# Side-chain substitutions in a nanobody against a Shewanella orphan protein

The target was an orphan protein from Shewanella, or possibly one domain of it: MNEQQMQLTLLARLEPGCLGPDGLSHIAAFCALAQRSVQALAPGVCQWRLEPRLDKTLPELEFSIANRQLSREQADRYLELFDLEIDSLEERFHTKIAQLINQFLARQG

The starting nanobody, numbered sequentially along the chain, was: DVQLQASGGGSVQAGGSLRLSCVASQNLSNVLGYGWYRQVPGSQRERVALIVNGRIISAGSVEGRFTISRDNAKNSIYLQMNNLKPEDSAVYYCRALDFDDYWGQGTQVTVSS

Predicted complex (target, then binder):
């Protein structure tokens, strides 16, 4: 496998409601923009995928390597190899997403 | 269930060399990461050398002196340790990560002045 296939993929699903009452019409574009911004989190180790959470039965965060799904504990063990922790990484992710949401809401006036 | 058996430890004078071996009970060709850690009593285990995603990650203190390698045909991981120093004395553990986390029982390395 090449190096990119062995990266930890984090698939995050964002609730449209985080963008306000009209969020459904904006959430796809927001996810595309936010996905580019969060790639700086653990570069070379993690690959971030963001999509709207349109099916409430799907989890907000999924982990995989080479298209095989991992539990949160398995993802954390992989991250430890790079001196990273899943709880810290997720906190940084949520902080960045909250910042981008606030910027989006400020522009909607 | 993967079992790892580490060997090759022993006593050596400073400047000497040792080669550690770790034999897995199963094929390691699809593991996510593998390598060696060490531990001095009273301290946490520390990373010595790992291969993860085709990249080698080594502790700065062993750079240039320790070489990690793998022989897939023998299901084995090796650590060649050269120019050993007394501060390298520790129990050395091999590790393999394949969705589940596997550790060997450890092998003692003692380096005397």
């Amino acid at each position: 496998m090449n190096e990119q296939q062995m990266q930890l993929t984090l698939l995050a699903r964002l609730e449209p409601g985080c963008l306000g009452p009209d969020g459904l019409s904006h959430i796809a574009a927001f996810c595309a923009l936010a996905q580019r911004s969060v790639q700086a989190l653990a570069p070379g180790v993690c690959q971030w995928r963001l999509e709207p959470r349109l099916d409430k039965t799907l989890p907000e965060l999924e982990f995989s390597i080479a298209n095989r799904q991992l539990s949160r504990e398995q993802a954390d063990r992989y991250l430890e190899l790079f001196d990273l922790e899943i709880d810290s990484l997720e906190e940084r992710f949520h902080t960045k997403i909250a910042q981008l949401i606030n910027q989006f809401l400020a522009r909607q006036g | 269930d993967v079992q790892l058996q580490a060997s090759g430890g022993g006593s050596v004078q400073a400047g000497g060399s040792l080669r550690l071996s770790c034999v897995a009970s199963q094929n390691l060709s699809n593991v996510l990461g593998y390598g060696w850690y060490r531990q001095v009593p009273g301290s946490q285990r520390e990373r010595v050398a790992l291969i993860v995603n085709g990249r080698i990650i080594s502790a700065g203190s062993v750079e240039g002196r320790f070489t990690i390698s793998r022989d897939n045909a023998k299901n084995s991981i090796y650590l060649q340790m050269n120019n050993l120093k007394p501060e390298d004395s520790a129990v050395y553990y091999c590790r393999a990560l394949d969705f589940d986390d596997y550790w060997g029982q450890g092998t003692q390395v003692t380096v005397s002045s």

All structures and changes in binding described here were predicted by computation, not measured.

## The CDR3 edge and the patch around target F82

D100E, in CDR3, was predicted to make the nanobody neither a tighter nor a looser binder. D100 only grazed target Q74 and R77, and the glutamate could not be placed reliably, so nothing suggested a use for its extra reach. The starting sequence remained the working design.

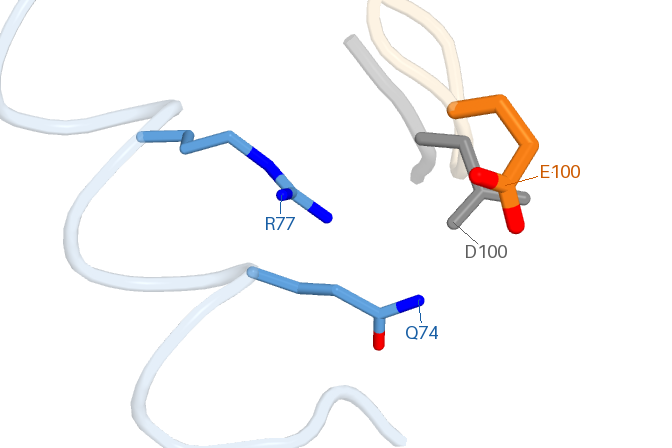
D100E beside target Q74 and R77, with the old side chain in gray, the new one in orange and target residues in blue. Throughout, dashed lines are the polar contacts of just the one model drawn; only those that persist from model to model count as bonds in the text.

For I57W, in CDR2, the computed consequence for complex formation was a loss. Isoleucine had rested against target F82, whereas tryptophan had no dependable placement. The large indole may have been too bulky for that contact.

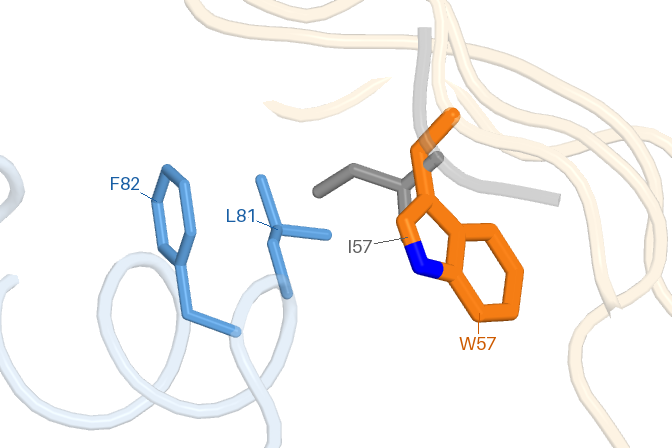
I57W, laid onto the earlier design's pose, with target L81 and F82.

With L32F present in CDR1, the binder's hold on the target was expected to tighten. Phenylalanine kept leucine's contacts with target I65 and Y78 and also reached M6, plausibly covering more nonpolar surface. Elsewhere, binder R55 gained a hydrogen bond to the target G44 backbone, while binder V52, N53 and F99 each lost a contact. L32F was carried forward.

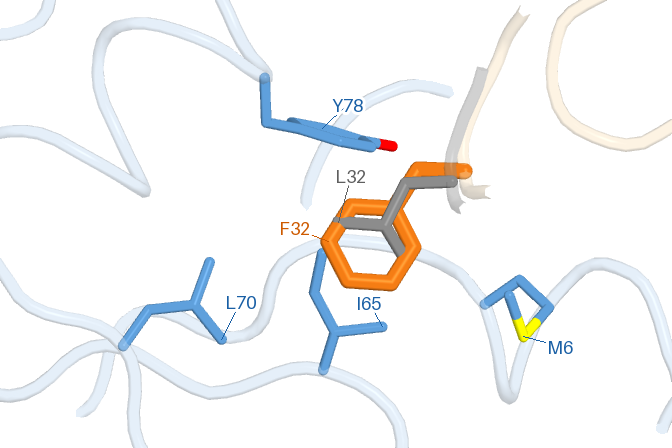
L32F among target M6, I65, L70 and Y78.

I57F gave a looser binder than the working design in the prediction. Isoleucine's packing on target F82 again gave way to a ring with no clear position. With two aromatics disfavored, this site seemed to prefer a compact aliphatic side chain.

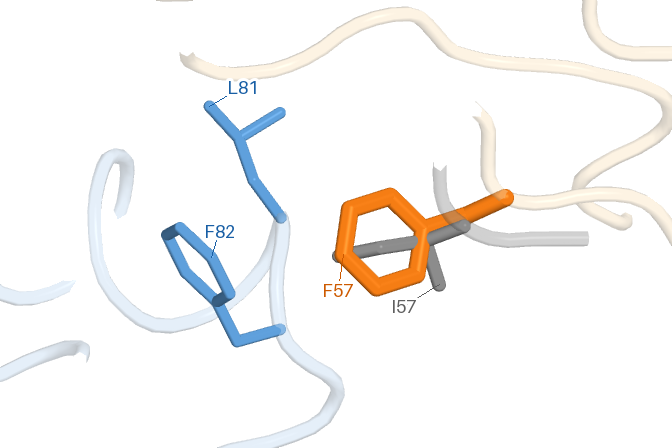
I57F next to target L81 and F82.

## CDR3 along the target's Q74 to L81 helix

D101W brought a large predicted loss in complex formation. The aspartate had lain against target R77, and the tropheptide-sized ring of tryptophan found no convincing position. Added bulk, the removal of a negative charge near arginine, or both could have been responsible.

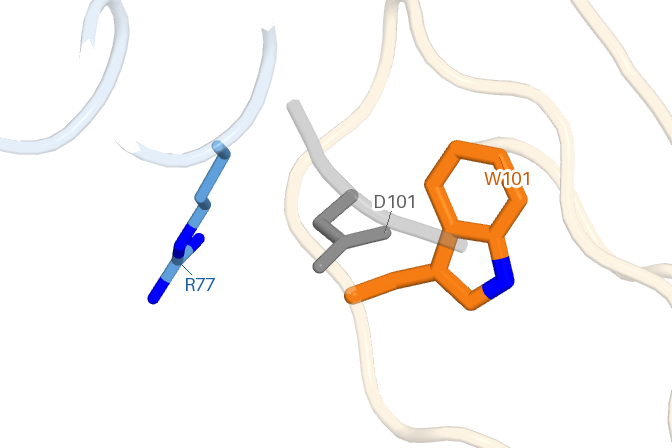
D101W, laid onto the earlier design's pose, with target R77.

With L97W in place, the modelled hold loosened sharply. Leucine had packed against target R77, Y78 and L81, but tryptophan could not be seated with confidence. This face of the helix probably offered too little room for an indole.

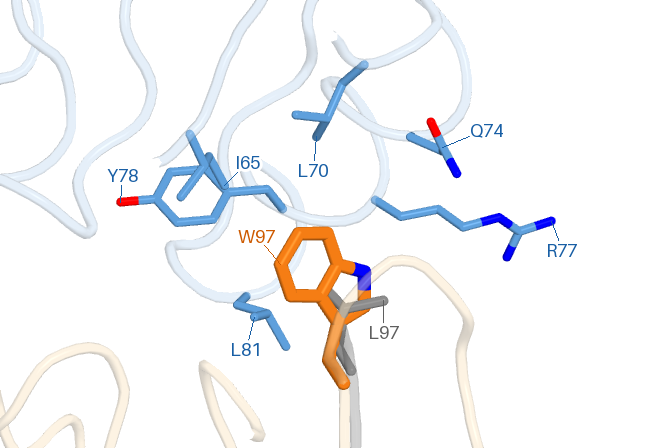
L97W with target I65, L70, Q74, R77, Y78 and L81.

F99Y was predicted to make a tighter binder. Tyrosine preserved the ring's packing on target R68 and L70 and the main-chain hydrogen bond to target Q74. It added a hydrogen bond to the target I65 backbone, so the hydroxyl apparently supplied a polar contact at no cost in packing. F99Y joined L32F in the working design.

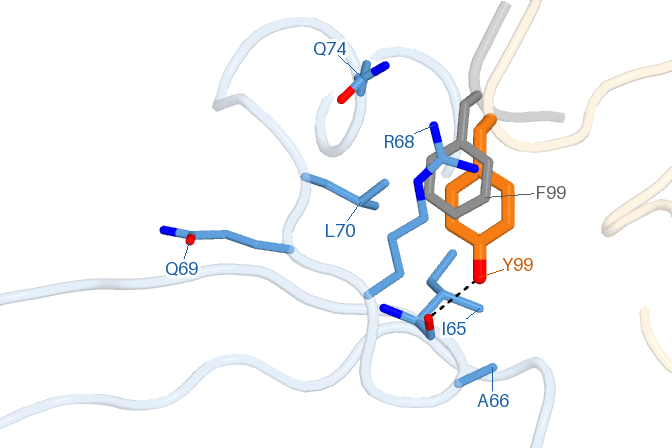
F99Y with target I65, R68, Q69, L70 and Q74.

## Around target Y78 and R77

For V52Y, in CDR2, the computed effect on complex formation was a loss. Valine had touched target L81 and F82. Tyrosine kept F82, left L81, and both packed on and hydrogen-bonded to target Y78, while binder N53 lost its own bond to that residue. The larger side chain may have disturbed its neighbor.

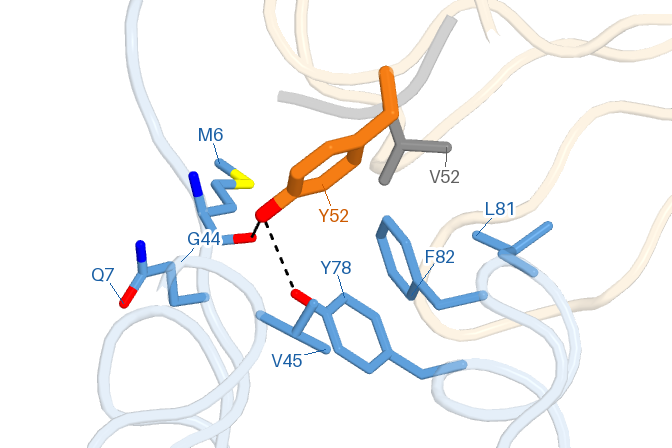
V52Y with nearby target residues, including Y78, L81 and F82.

With D101E present, the binder's hold was expected to stay about the same. Glutamate still packed on target R77 and added a salt bridge to it, and binder Y37 engaged target E80. However, binder N53 lost its hydrogen bond to target Y78, perhaps offsetting those gains. The working design kept D101.

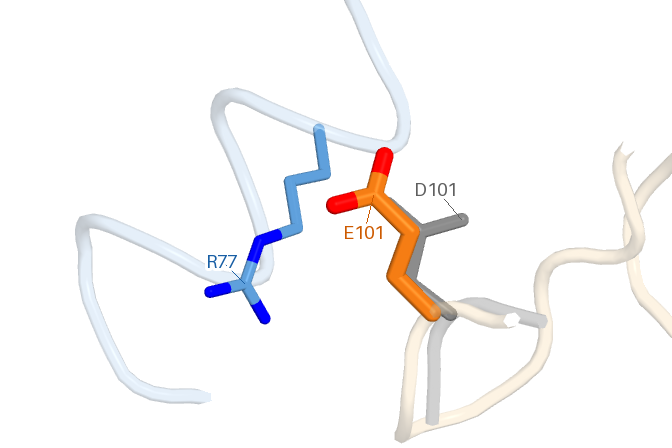
D101E beside target R77.

L97N produced a far looser binder in the prediction. Leucine's packing on target R77 and L81 was replaced by an asparagine of uncertain position. A shorter, polar amide was probably a poor partner for leucine and the hydrocarbon stem of arginine.

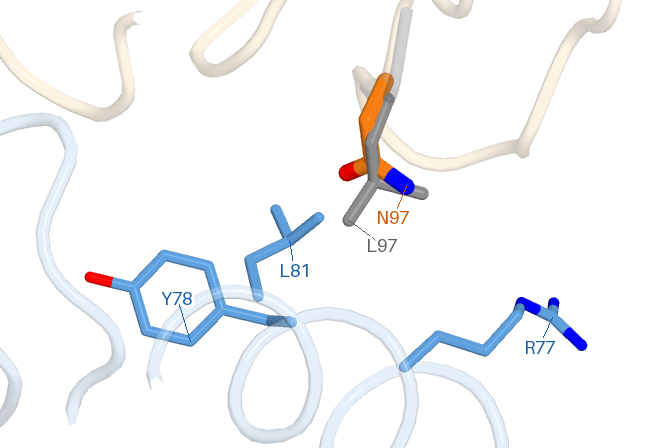
L97N facing target R77, Y78 and L81.

The modelled consequence of F32H was a loss in complex formation. Histidine retained target M6 and I65 but not Y78. Binder Y99 also lost its bond to the target I65 backbone, and like charges drew close: binder R95 to target R77, and binder D101 to target E80. A smaller, more polar ring seemed less suited to this greasy patch.

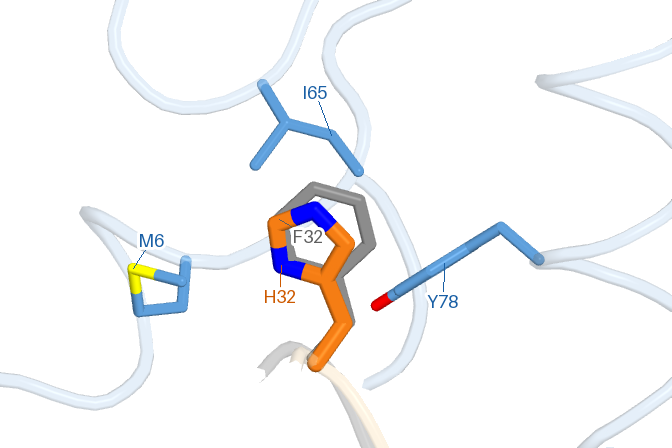
F32H with target M6, I65 and Y78.

With L97M present, the hold was predicted to loosen. Methionine touched target R77 and L81 just as leucine had, so the contacts did not explain the drop. Taken with the tryptophan and asparagine variants, it suggested that leucine's branched shape mattered along with its size and hydrophobicity.

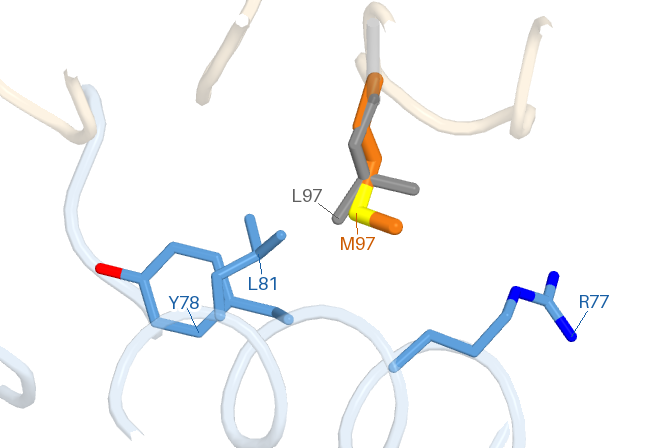
L97M against target R77, Y78 and L81.

## CDR2 and CDR1 near the target's N-terminus and F82

R55K, in CDR2, left the nanobody neither tighter nor looser in computed binding. Arginine had hydrogen-bonded to the target G44 backbone, whereas lysine packed on target E3 and formed a salt bridge with it. This looked like an even trade of polar contacts, and R55 stayed.

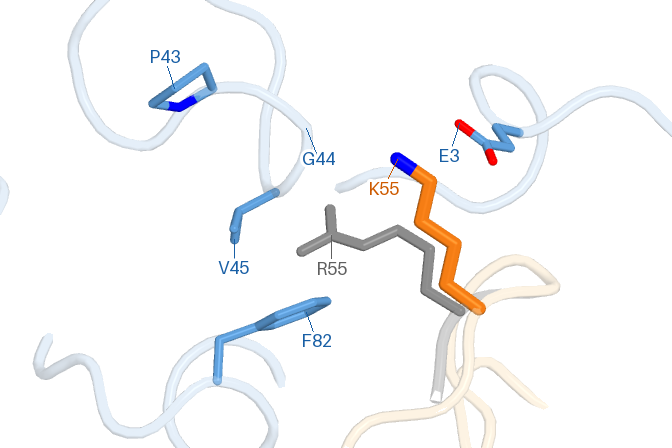
R55K with target E3, P43, G44, V45 and F82.

For V52A, the predicted effect on complex formation was a gain. Alanine kept target F82 and gave up L81. Next door, binder N53 left target M6, packed on target F82 and hydrogen-bonded to the target G44 backbone. Less bulk may have let the loop settle, consistent with the loss for tyrosine. V52A entered the working design.

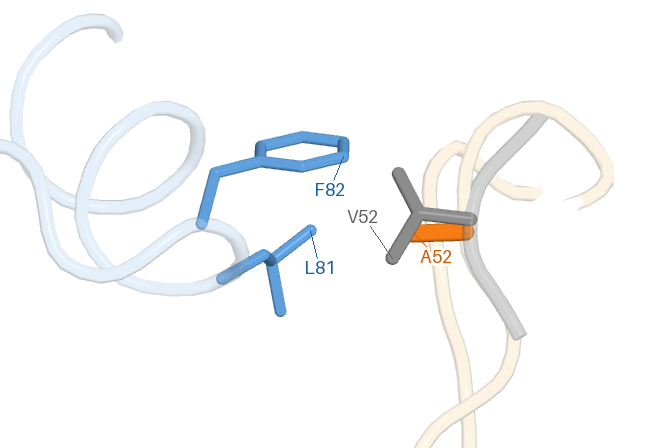
V52A beside target L81 and F82.

With F32I in place, the hold was expected to loosen. Isoleucine reached the same target residues as phenylalanine: M6, I65 and Y78. Binder R95 gained contacts with target R77 and L81, while binder D101 approached the like charge of target E80. These changes gave no clear explanation, although a broad nonpolar ring may simply have fitted better.

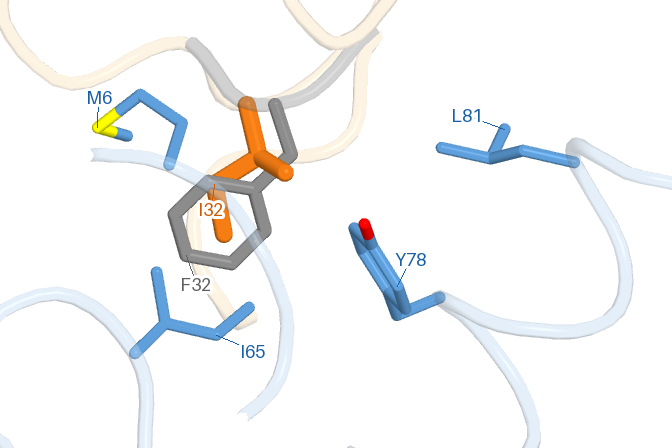
F32I among target M6, I65, Y78 and L81.

N53G made a tighter binder than the working design in the prediction. Asparagine had hydrogen-bonded to target G44 and Y78 and packed on F82, while glycine only skimmed that surface. In CDR1, however, the N30 backbone gained a hydrogen bond to target R68, and binder F32 gained packing on target R68 and L70. Removing a side chain may have allowed the neighboring loop to sit better. N53G was retained.

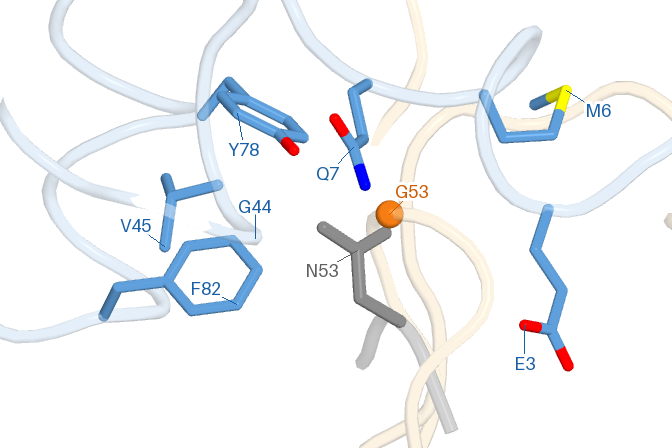
N53G with nearby target residues, including M6, G44, Y78 and F82.

## The target's R68 loop and the helix end at L81

The computed consequence of D98I, in CDR3, was a large loss in complex formation. Aspartate had formed a salt bridge with target R68, whereas isoleucine made no lasting contact. Binder Y99 also lost its hydrogen bonds, which by then went to target Q74 and the Q69 backbone. The charge pair probably helped anchor this stretch of the loop.

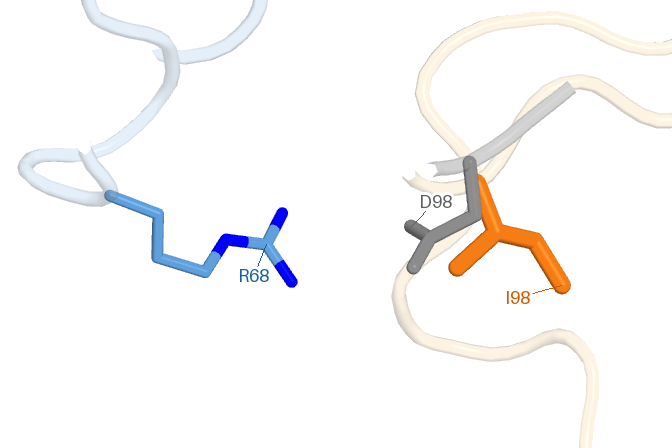
D98I beside target R68.

With L50H present in CDR2, the modelled hold loosened. Histidine kept leucine's packing on target L81 and added a hydrogen bond to its backbone. Among other shifts, binder N30 traded target R68 for M1, and binder F32 traded target R68 and L70 for Y78. That rearrangement, or the cost of burying a polar ring, may have outweighed the new bond.

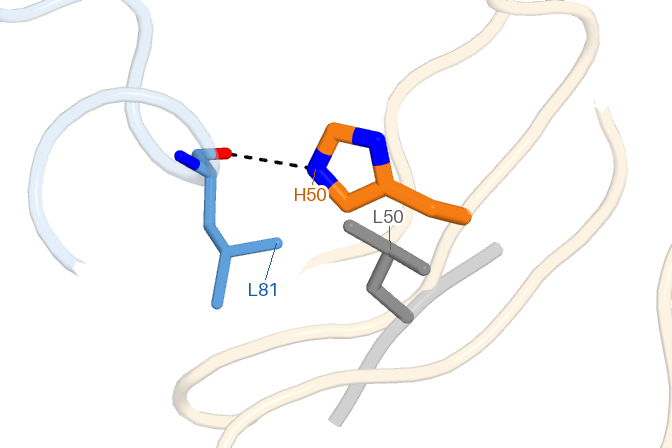
L50H against target L81.

Y99P was predicted to make a much looser binder. Proline touched only target Q74, giving up tyrosine's packing on target R68 and L70 and both hydrogen bonds, and binder N30 lost its bond to target R68. Proline has no aromatic ring, hydroxyl or backbone NH, which plausibly explained the size of the loss.

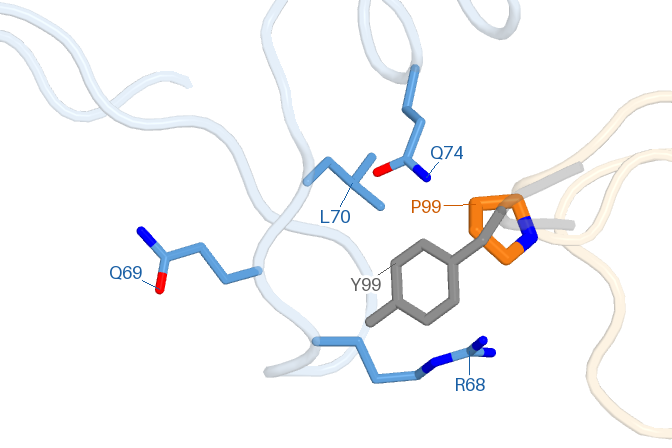
Y99P with target R68, Q69, L70 and Q74.

## The interface as a whole

The best design was L32F+V52A+N53G+F99Y, predicted to bind far better than the start and modelled with a confident interface: DVQLQASGGGSVQAGGSLRLSCVASQNLSNVFGYGWYRQVPGSQRERVALIAGGRIISAGSVEGRFTISRDNAKNSIYLQMNNLKPEDSAVYYCRALDYDDYWGQGTQVTVSS

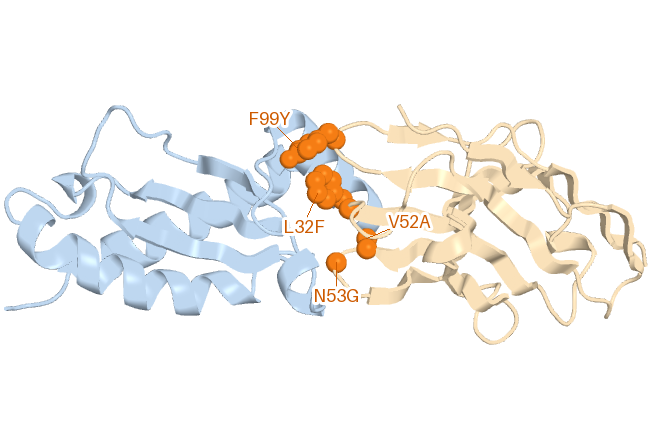
The final complex, with the target in pale blue, the binder in pale orange and the substituted side chains as orange spheres.

The predictions favored a binder that covered the target's R77 to F82 stretch with modest nonpolar side chains: L97 on target R77 and L81, L50 on target L81, and A52 and I57 on target F82. Binder R95 and R47 added salt bridges to target E80 and D83, respectively, though neither was varied. Around the target's R68 loop, the preferred binder residues were phenylalanine at 32 for packing, aspartate at 98 for the salt bridge, and tyrosine at 99 for both packing and hydrogen bonds.

Small residues were favored at binder positions 52 and 53, while substitutions that kept the charge at 55, 100 and 101 made little difference. The predictions argued against large aromatics at 52, 57, 97 and 101, polar replacements at 32, 50 and 97, removal of the acid at 98, and proline at 99. Even nonpolar alternatives fell short at 32 and 97, suggesting that this target selected for shape as well as hydrophobicity.